# Mutating a nanobody against a HigA-family antidote protein

The target is a HigA-family addiction module antidote protein from an unclassified Stenotrophomonas.

Target sequence: MNSRVHPKSTRRAPVTPPRSKQLLPPHPGDILSEDFMRPLKLSGRALACAIGVSPTRIATIASGKAAITADTAIRLGRYFDTSPWFWMNLQVRFDLESAQVQASETAGRILRYDSRGLPTW

Starting nanobody, numbered sequentially along the chain: QVQLQESGGGLVQPGGSLRLSCAASGTTSPILFMGWYRQAPGKERELVASILKRGYTDYAESVEGRFTISRDNVKNTLYLQMNSLKPEDTAMYYCRDLIGGSWGQGTQVTVSS

Co-folded model of the target and the binder:
Amino acid sequence: MNSRVHPKSTRRAPVTPPRSKQLLPPHPGDILSEDFMRPLKLSGRALACAIGVSPTRIATIASGKAAITADTAIRLGRYFDTSPWFWMNLQVRFDLESAQVQASETAGRILRYDSRGLPTW
Amino acid sequence: QVQLQESGGGLVQPGGSLRLSCAASGTTSPILFMGWYRQAPGKERELVASILKRGYTDYAESVEGRFTISRDNVKNTLYLQMNSLKPEDTAMYYCRDLIGGSWGQGTQVTVSS
Repeated sequence: MNSRVHPKSTRRAPVTPPRSKQLLPPHPGDILSEDFMRPLKLSGRALACAIGVSPTRIATIASGKAAITADTAIRLGRYFDTSPWFWMNLQVRFDLESAQVQASETAGRILRYDSRGLPTW
Repeated sequence: QVQLQESGGGLVQPGGSLRLSCAASGTTSPILFMGWYRQAPGKERELVASILKRGYTDYAESVEGRFTISRDNVKNTLYLQMNSLKPEDTAMYYCRDLIGGSWGQGTQVTVSS
């Protein structure tokens, strides 16, 4: 005999709960400017010259207006003795966490894949 | 002058674990950028892992997933937890202040079957 407890409240789960981890990750350019350039007294122009890129590229990264690309990550890694992955991982974390904050309601409306409805051949 | 003192090296069997420590002295502020390097006999010294004061980490591909770098900013101490050790991890391990350039004297890690 199947035991049947039918709770009075049957609900689809409402909204996605809020996240409690880092809500405002620093842009990778903040890491570049505050943890490397400022302590080393390295100007944006001097850094650009040293790694062979335009001063505008460094300025836009350091101010948070531009992403660190793979090319720039390789150059920074060579110069500062980090892996290129250090810079790329900072960029990926910033992009994902920023997008999750802005897109959490929209992503909650996306239905999960449901294979039960697909025909079997 | 920042002075760095490593400890925690030793002999361990493959698959074993060790935890290295590096105490920094000669400064009142936490060091901004610290790392672990290693040098095997006949090889160049190579970066193993690094960590910013704010906790962002970087790992060599050869140790990612097996080693964990961490730091205690109050004690100004750097750690390296080494798990799943392999014979190729055998090396002298050095602590470094990447901003000031200081090196520790090193601690030997030997992984032998």

All structures here are computed, and the effect of each mutation is inferred from the modelled interface rather than measured.

## CDR2 and CDR3 at the interface

Step 1 combines R54I and Y56E in CDR2, and the model expects binding to fall. In the starting nanobody, R54 forms salt bridges with the target's D30 and D35, while Y56 lies against its P26, I31 and L90. The variant has no reliable docking arrangement, so there are no new contacts to inspect. Isoleucine cannot pair with acids, and glutamate puts a charge where a ring meets nonpolar side chains. Either change could be responsible.

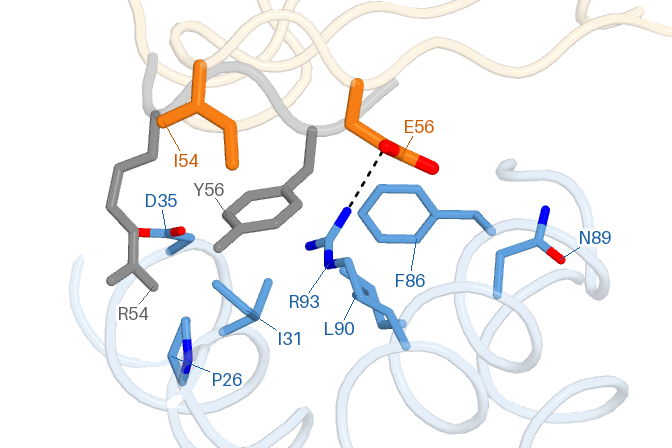
R54I and Y56E near target P26, I31, D35 and L90, with old side chains in gray, new ones in orange and target residues in blue. Here and below, any dashes link polar atoms that lie close in one sampled model; some don't hold up in repeat predictions, and the text doesn't count them.

Step 2 is I99L in CDR3, and the variant is predicted to match the best design so far. The binder shifts somewhat, but leucine rests on the target's L40 just as isoleucine does. This nonpolar contact seems to accept either branching pattern. The starting sequence stays in place.

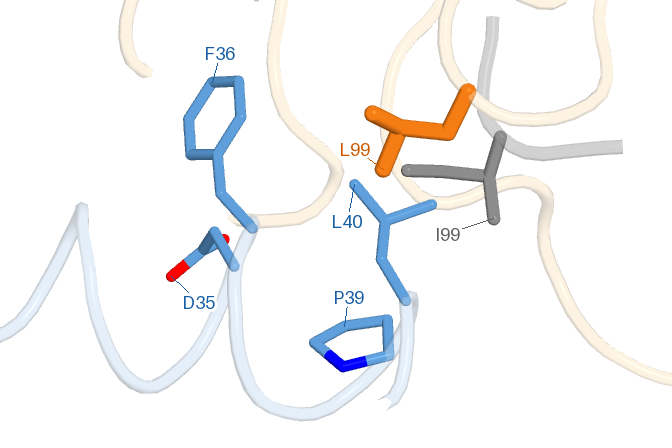
I99L beside target F36, P39 and L40.

Step 3 sets R96K against the best design so far, and their computed binding is indistinguishable. Binder R96 forms a salt bridge with target D81, whereas the shorter lysine only grazes that residue in a shifted pose. Keeping a positive charge nearby may be enough, even without a close ion pair. The mutation is not carried forward.

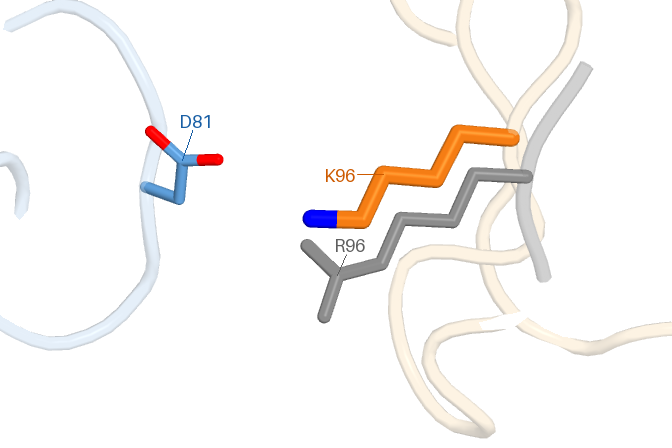
R96K next to target D81.

For step 4, L32F in CDR1 together with Y56S, the model expects weaker binding. The original L32 sits against target P39, and Y56 covers the patch around target I31. With both replaced, the model cannot place the binder with confidence. Serine is too small to cover that patch, and phenylalanine might crowd the proline, but this pair cannot separate the two explanations.

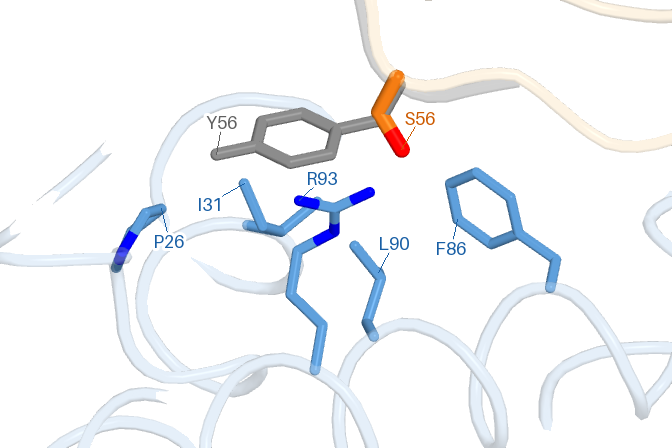
Y56S near target P26, I31, F86 and L90, with the variant overlaid on the earlier design's pose.

Step 5 tries R54F alone, and the best design so far remains the better predicted binder. No dependable pose emerges. Phenylalanine offers bulk but no charge or hydrogen bond donors for the target's D30 and D35. Since this is a single mutation, it points directly to position 54, and the lost salt bridges are the likely cause.

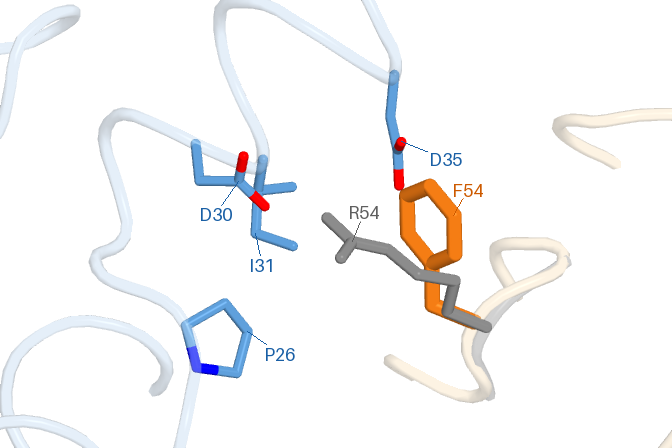
R54F near target D30, I31 and D35, with the variant overlaid on the earlier design's pose.

In step 6, D58I compares unfavorably with the best design so far in modelled binding. Binder D58 hydrogen bonds to both the side chain and the backbone of target S83, and it also leans on target F86. Isoleucine might suit the aromatic neighbor, but its side chain cannot accept hydrogen bonds. The complex becomes uncertain, which suggests that the polar attachment matters more than extra hydrophobic surface.

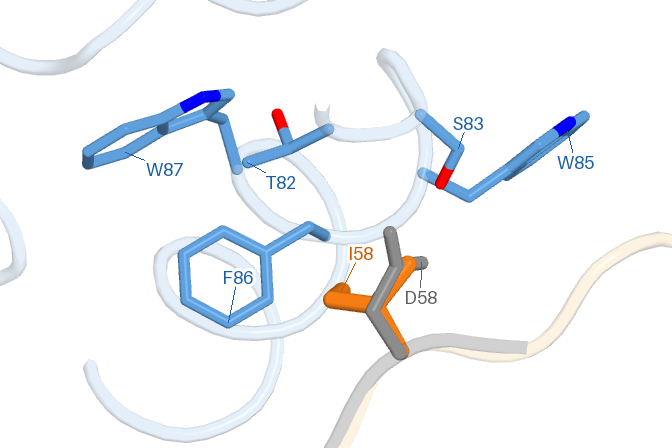
D58I near target T82, S83 and F86, with the variant overlaid on the earlier design's pose.

Step 7 pairs Y56E with Y59T, and binding is expected to drop. Again there is no trustworthy pose. Binder Y59 has no consistent contact with the target, so suspicion falls on replacing the Y56 ring with an acid beside nonpolar target residues. Still, Y59T could disturb the nanobody's own structure, so the case against Y56E is circumstantial.

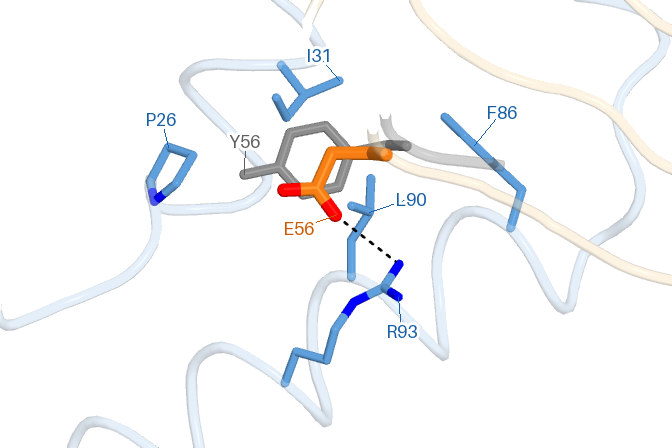
Y56E among target P26, I31, F86 and L90.

With R54M in step 8, the prediction again favors the best design so far. Methionine is long and flexible like arginine, but neutral, and the model finds no convincing way to dock the variant. Read alongside R54F, this suggests that the target's D30 and D35 need the charged tip of the side chain, and that filling the space is insufficient.

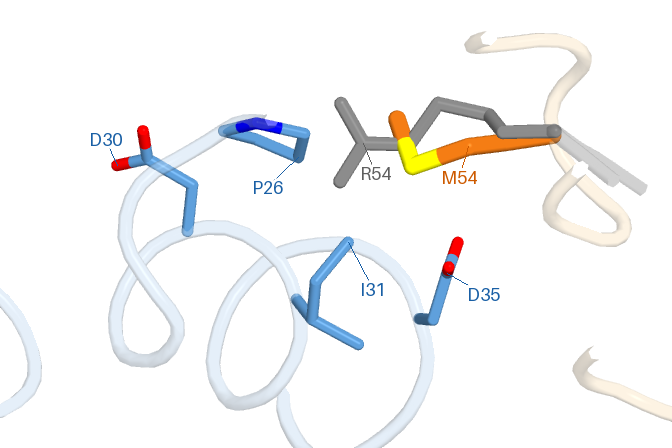
R54M beside target D30, I31 and D35.

Step 9 tests R96L, whose computed binding is inferior to that of the best design so far. The salt bridge to target D81 is no longer possible, and the binder's placement becomes unreliable. Compare step 3, where lysine hardly reaches D81 yet is tolerated. The simplest reading is that this acidic part of the target prefers a positive charge nearby.

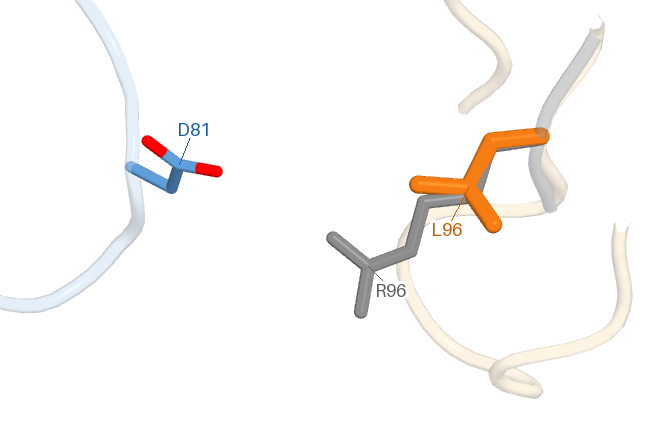
R96L near target D81, with the variant overlaid on the earlier design's pose.

## CDR1 and the surrounding contacts

For L32V plus I99L in step 10, the model expects binding to rise. Binder V32 keeps the contact with target P39 and adds one with target D35, while L99 stays on target L40. The smaller valine may let CDR1 settle more snugly against that helix. Because I99L alone makes no clear difference in step 2, the gain probably comes from L32V or from the two working together. Both mutations are carried forward in the new best design so far.

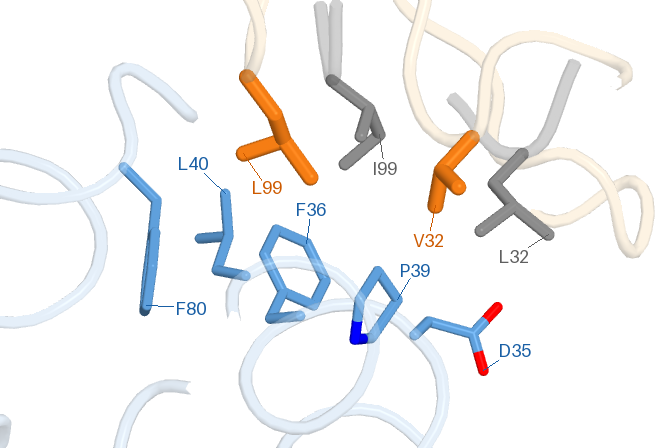
L32V and I99L along target D35, F36, P39 and L40.

Step 11 makes V32D, and the variant is predicted to outperform the best design so far by a wide margin. Binder D32 still touches target P39 but gives up valine's contact with target D35. Elsewhere, binder Y56 gains a contact with target F86.

These contacts do not really explain so large a gain, especially with an acid added near an acidic stretch of the target. Aspartate may favor a useful CDR1 shape, but that is a guess. It does show that this position need not be hydrophobic. D32 is kept.

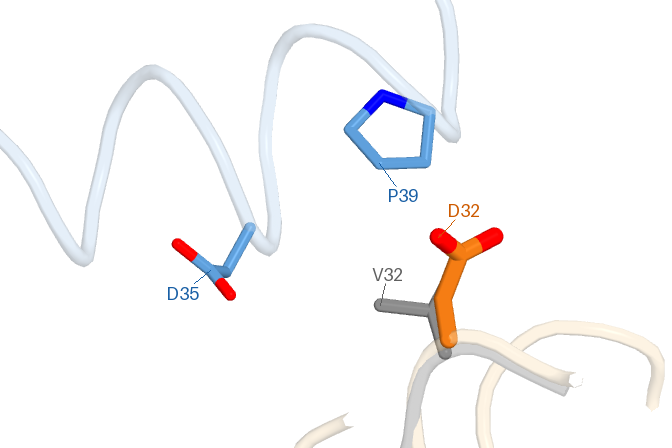
V32D beside target D35 and P39.

In step 12, F33D is compared with that design, and its modelled binding is far poorer. Binder F33 lies against the target's F36 and T82. Aspartate loses those contacts and ends up against target D35, bringing like charges together.

The pose moves as well. Binder D32 leaves target P39, and binder Y37 trades its hydrogen bond to the side chain of target D81 for one to the backbone. Binder L52 moves from target D35 to I31, and binder L47 picks up target T82. Repulsion and lost aromatic packing probably outweigh these new contacts, so F33 stays.

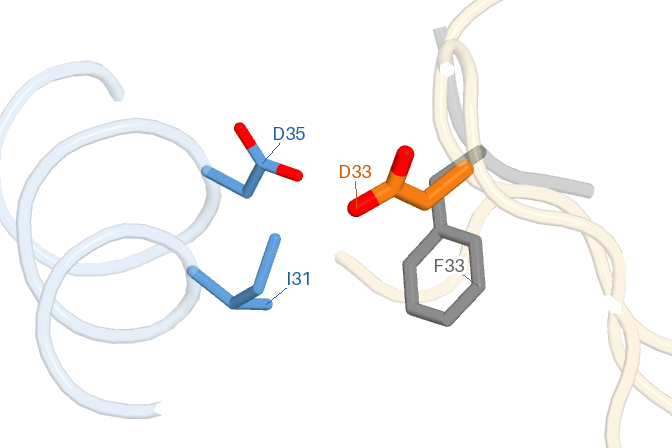
F33D near target I31 and D35, with the old binder overlaid on the new pose.

Step 13 combines D58S and L99K, and the model expects binding to weaken. Binder S58 still touches target F86 but makes none of aspartate's hydrogen bonds to target S83. Binder K99 continues to rest on target L40, presumably through its hydrocarbon stem.

In the shifted pose, binder D32 and F33 lose their contacts with target P39, F36 and T82, while binder M34 reaches target F36 and binder Y37 draws closer to target D81. Losing the S83 attachment is a plausible cause, but L99K could also contribute. Neither mutation is kept.

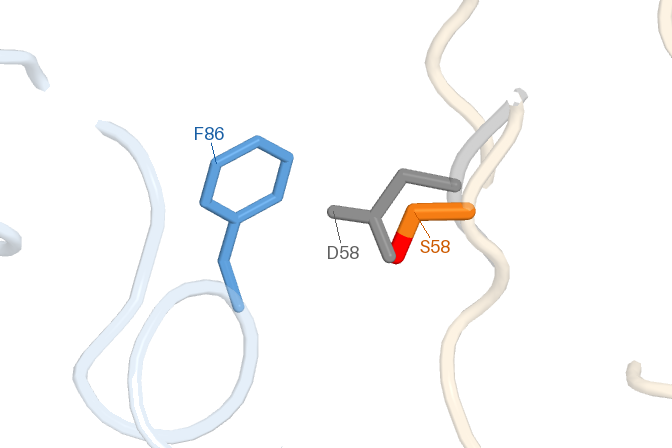
D58S beside target F86, with the old binder overlaid on the new pose.

Step 14 introduces F33R, and the prediction puts it ahead of the best design so far. Binder R33 preserves the packing against target F36 and, in place of the T82 contact, hydrogen bonds to the backbone of target F80 and D81. Arginine can do both jobs because it has a long nonpolar stem and a tip that donates hydrogen bonds to carbonyl oxygens. Its charge also suits the acidic surroundings, which fits the opposite result with aspartate.

Binder L47 now touches target D81, and binder L99 extends to target P39. Binder R96 loses its salt bridge to D81, so that pairing appears dispensable once R33 is present. F33R is carried forward.

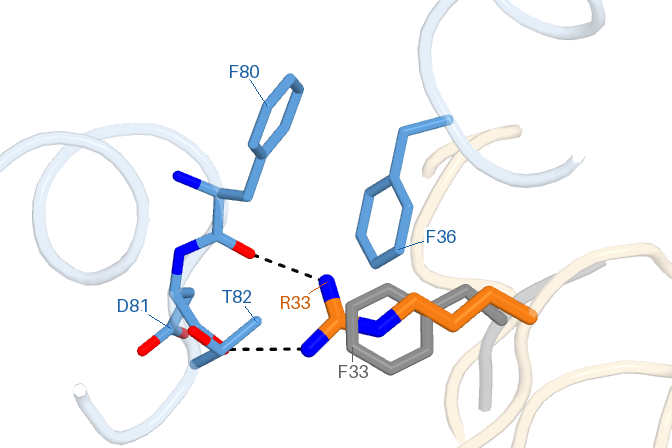
F33R among target F36, F80, D81 and T82.

## The polar contacts of CDR2

Step 15 sets R54Q with D58S against the best design so far, and computed binding is much worse. Both replacements are polar, but glutamine cannot form salt bridges with target D30 and D35, and serine fails to hold target S83 in step 13. The model cannot settle on a pose. The share due to each mutation is unknown, but the CDR1 changes evidently do not compensate for the pair.

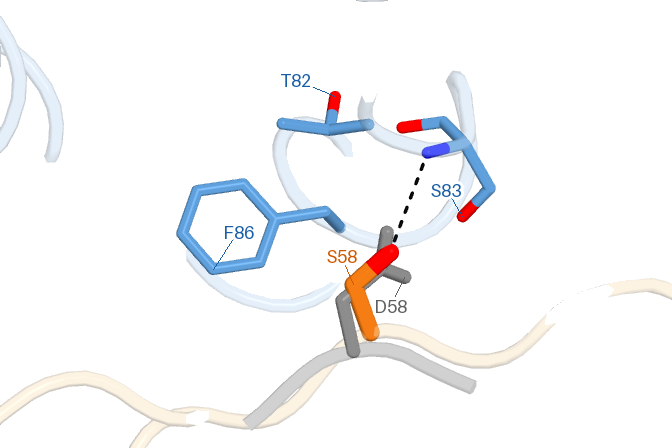
D58S near target T82, S83 and F86.

For D58H in step 16, the model expects a steep fall in binding. Histidine keeps contact with target F86 and both touches and hydrogen bonds to target N89, but the bonds to target S83 disappear. As the binder shifts, its R96 regains the salt bridge to target D81, while its L47 and Y56 lose their contacts with target D81 and F86, respectively. A new hydrogen bond need not make up for an old one. Together with the isoleucine and serine variants, this suggests that aspartate's grip on S83 helps position the whole interface.

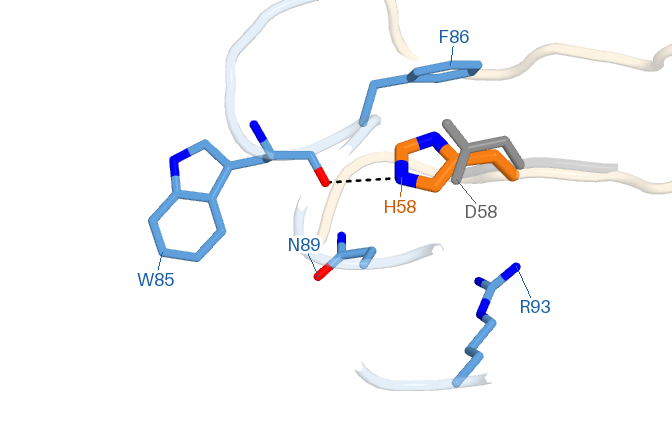
D58H near target W85, F86 and N89, with the old binder overlaid on the new pose.

## What this target wants from a binder

The best design overall comes from step 14 and carries L32D, F33R and I99L. Its interface is modelled with confidence, and it is predicted to bind far better than the starting nanobody.

Final sequence: QVQLQESGGGLVQPGGSLRLSCAASGTTSPIDRMGWYRQAPGKERELVASILKRGYTDYAESVEGRFTISRDNVKNTLYLQMNSLKPEDTAMYYCRDLLGGSWGQGTQVTVSS

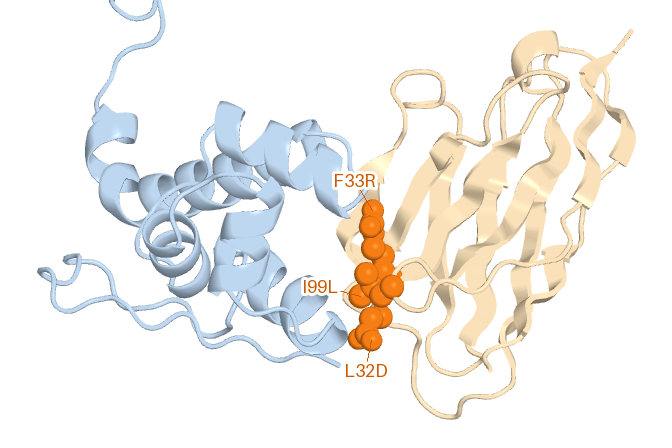
The final complex, with the target in pale blue, the binder in pale orange and the side chains that differ from the start as orange spheres.

The predictions favor keeping CDR2 intact. That means arginine at binder position 54 for the target's D30 and D35, and aspartate at 58 for its S83. Tyrosine at 56 covers target P26, I31, F86 and L90, although it is only ever replaced alongside another mutation. Binder L52 on target D35, F36 and F86, and the framework residues Y37 and L47 at target D81, also contribute contacts but are untested.

In CDR1, the model prefers aspartate at 32 beside target P39, for unclear reasons, and arginine at 33 to lie along target F36 and reach the F80 and D81 backbone. In CDR3, leucine or isoleucine at 99 suits target L40. Position 96 favors a positive residue, at least before R33 is added.

The changes to avoid, according to these predictions, are a neutral residue at 54, an acid at 33, a hydrophobic replacement at 96 and anything at 58 that gives up the hydrogen bonds to target S83. Small or acidic residues at 56 also look risky.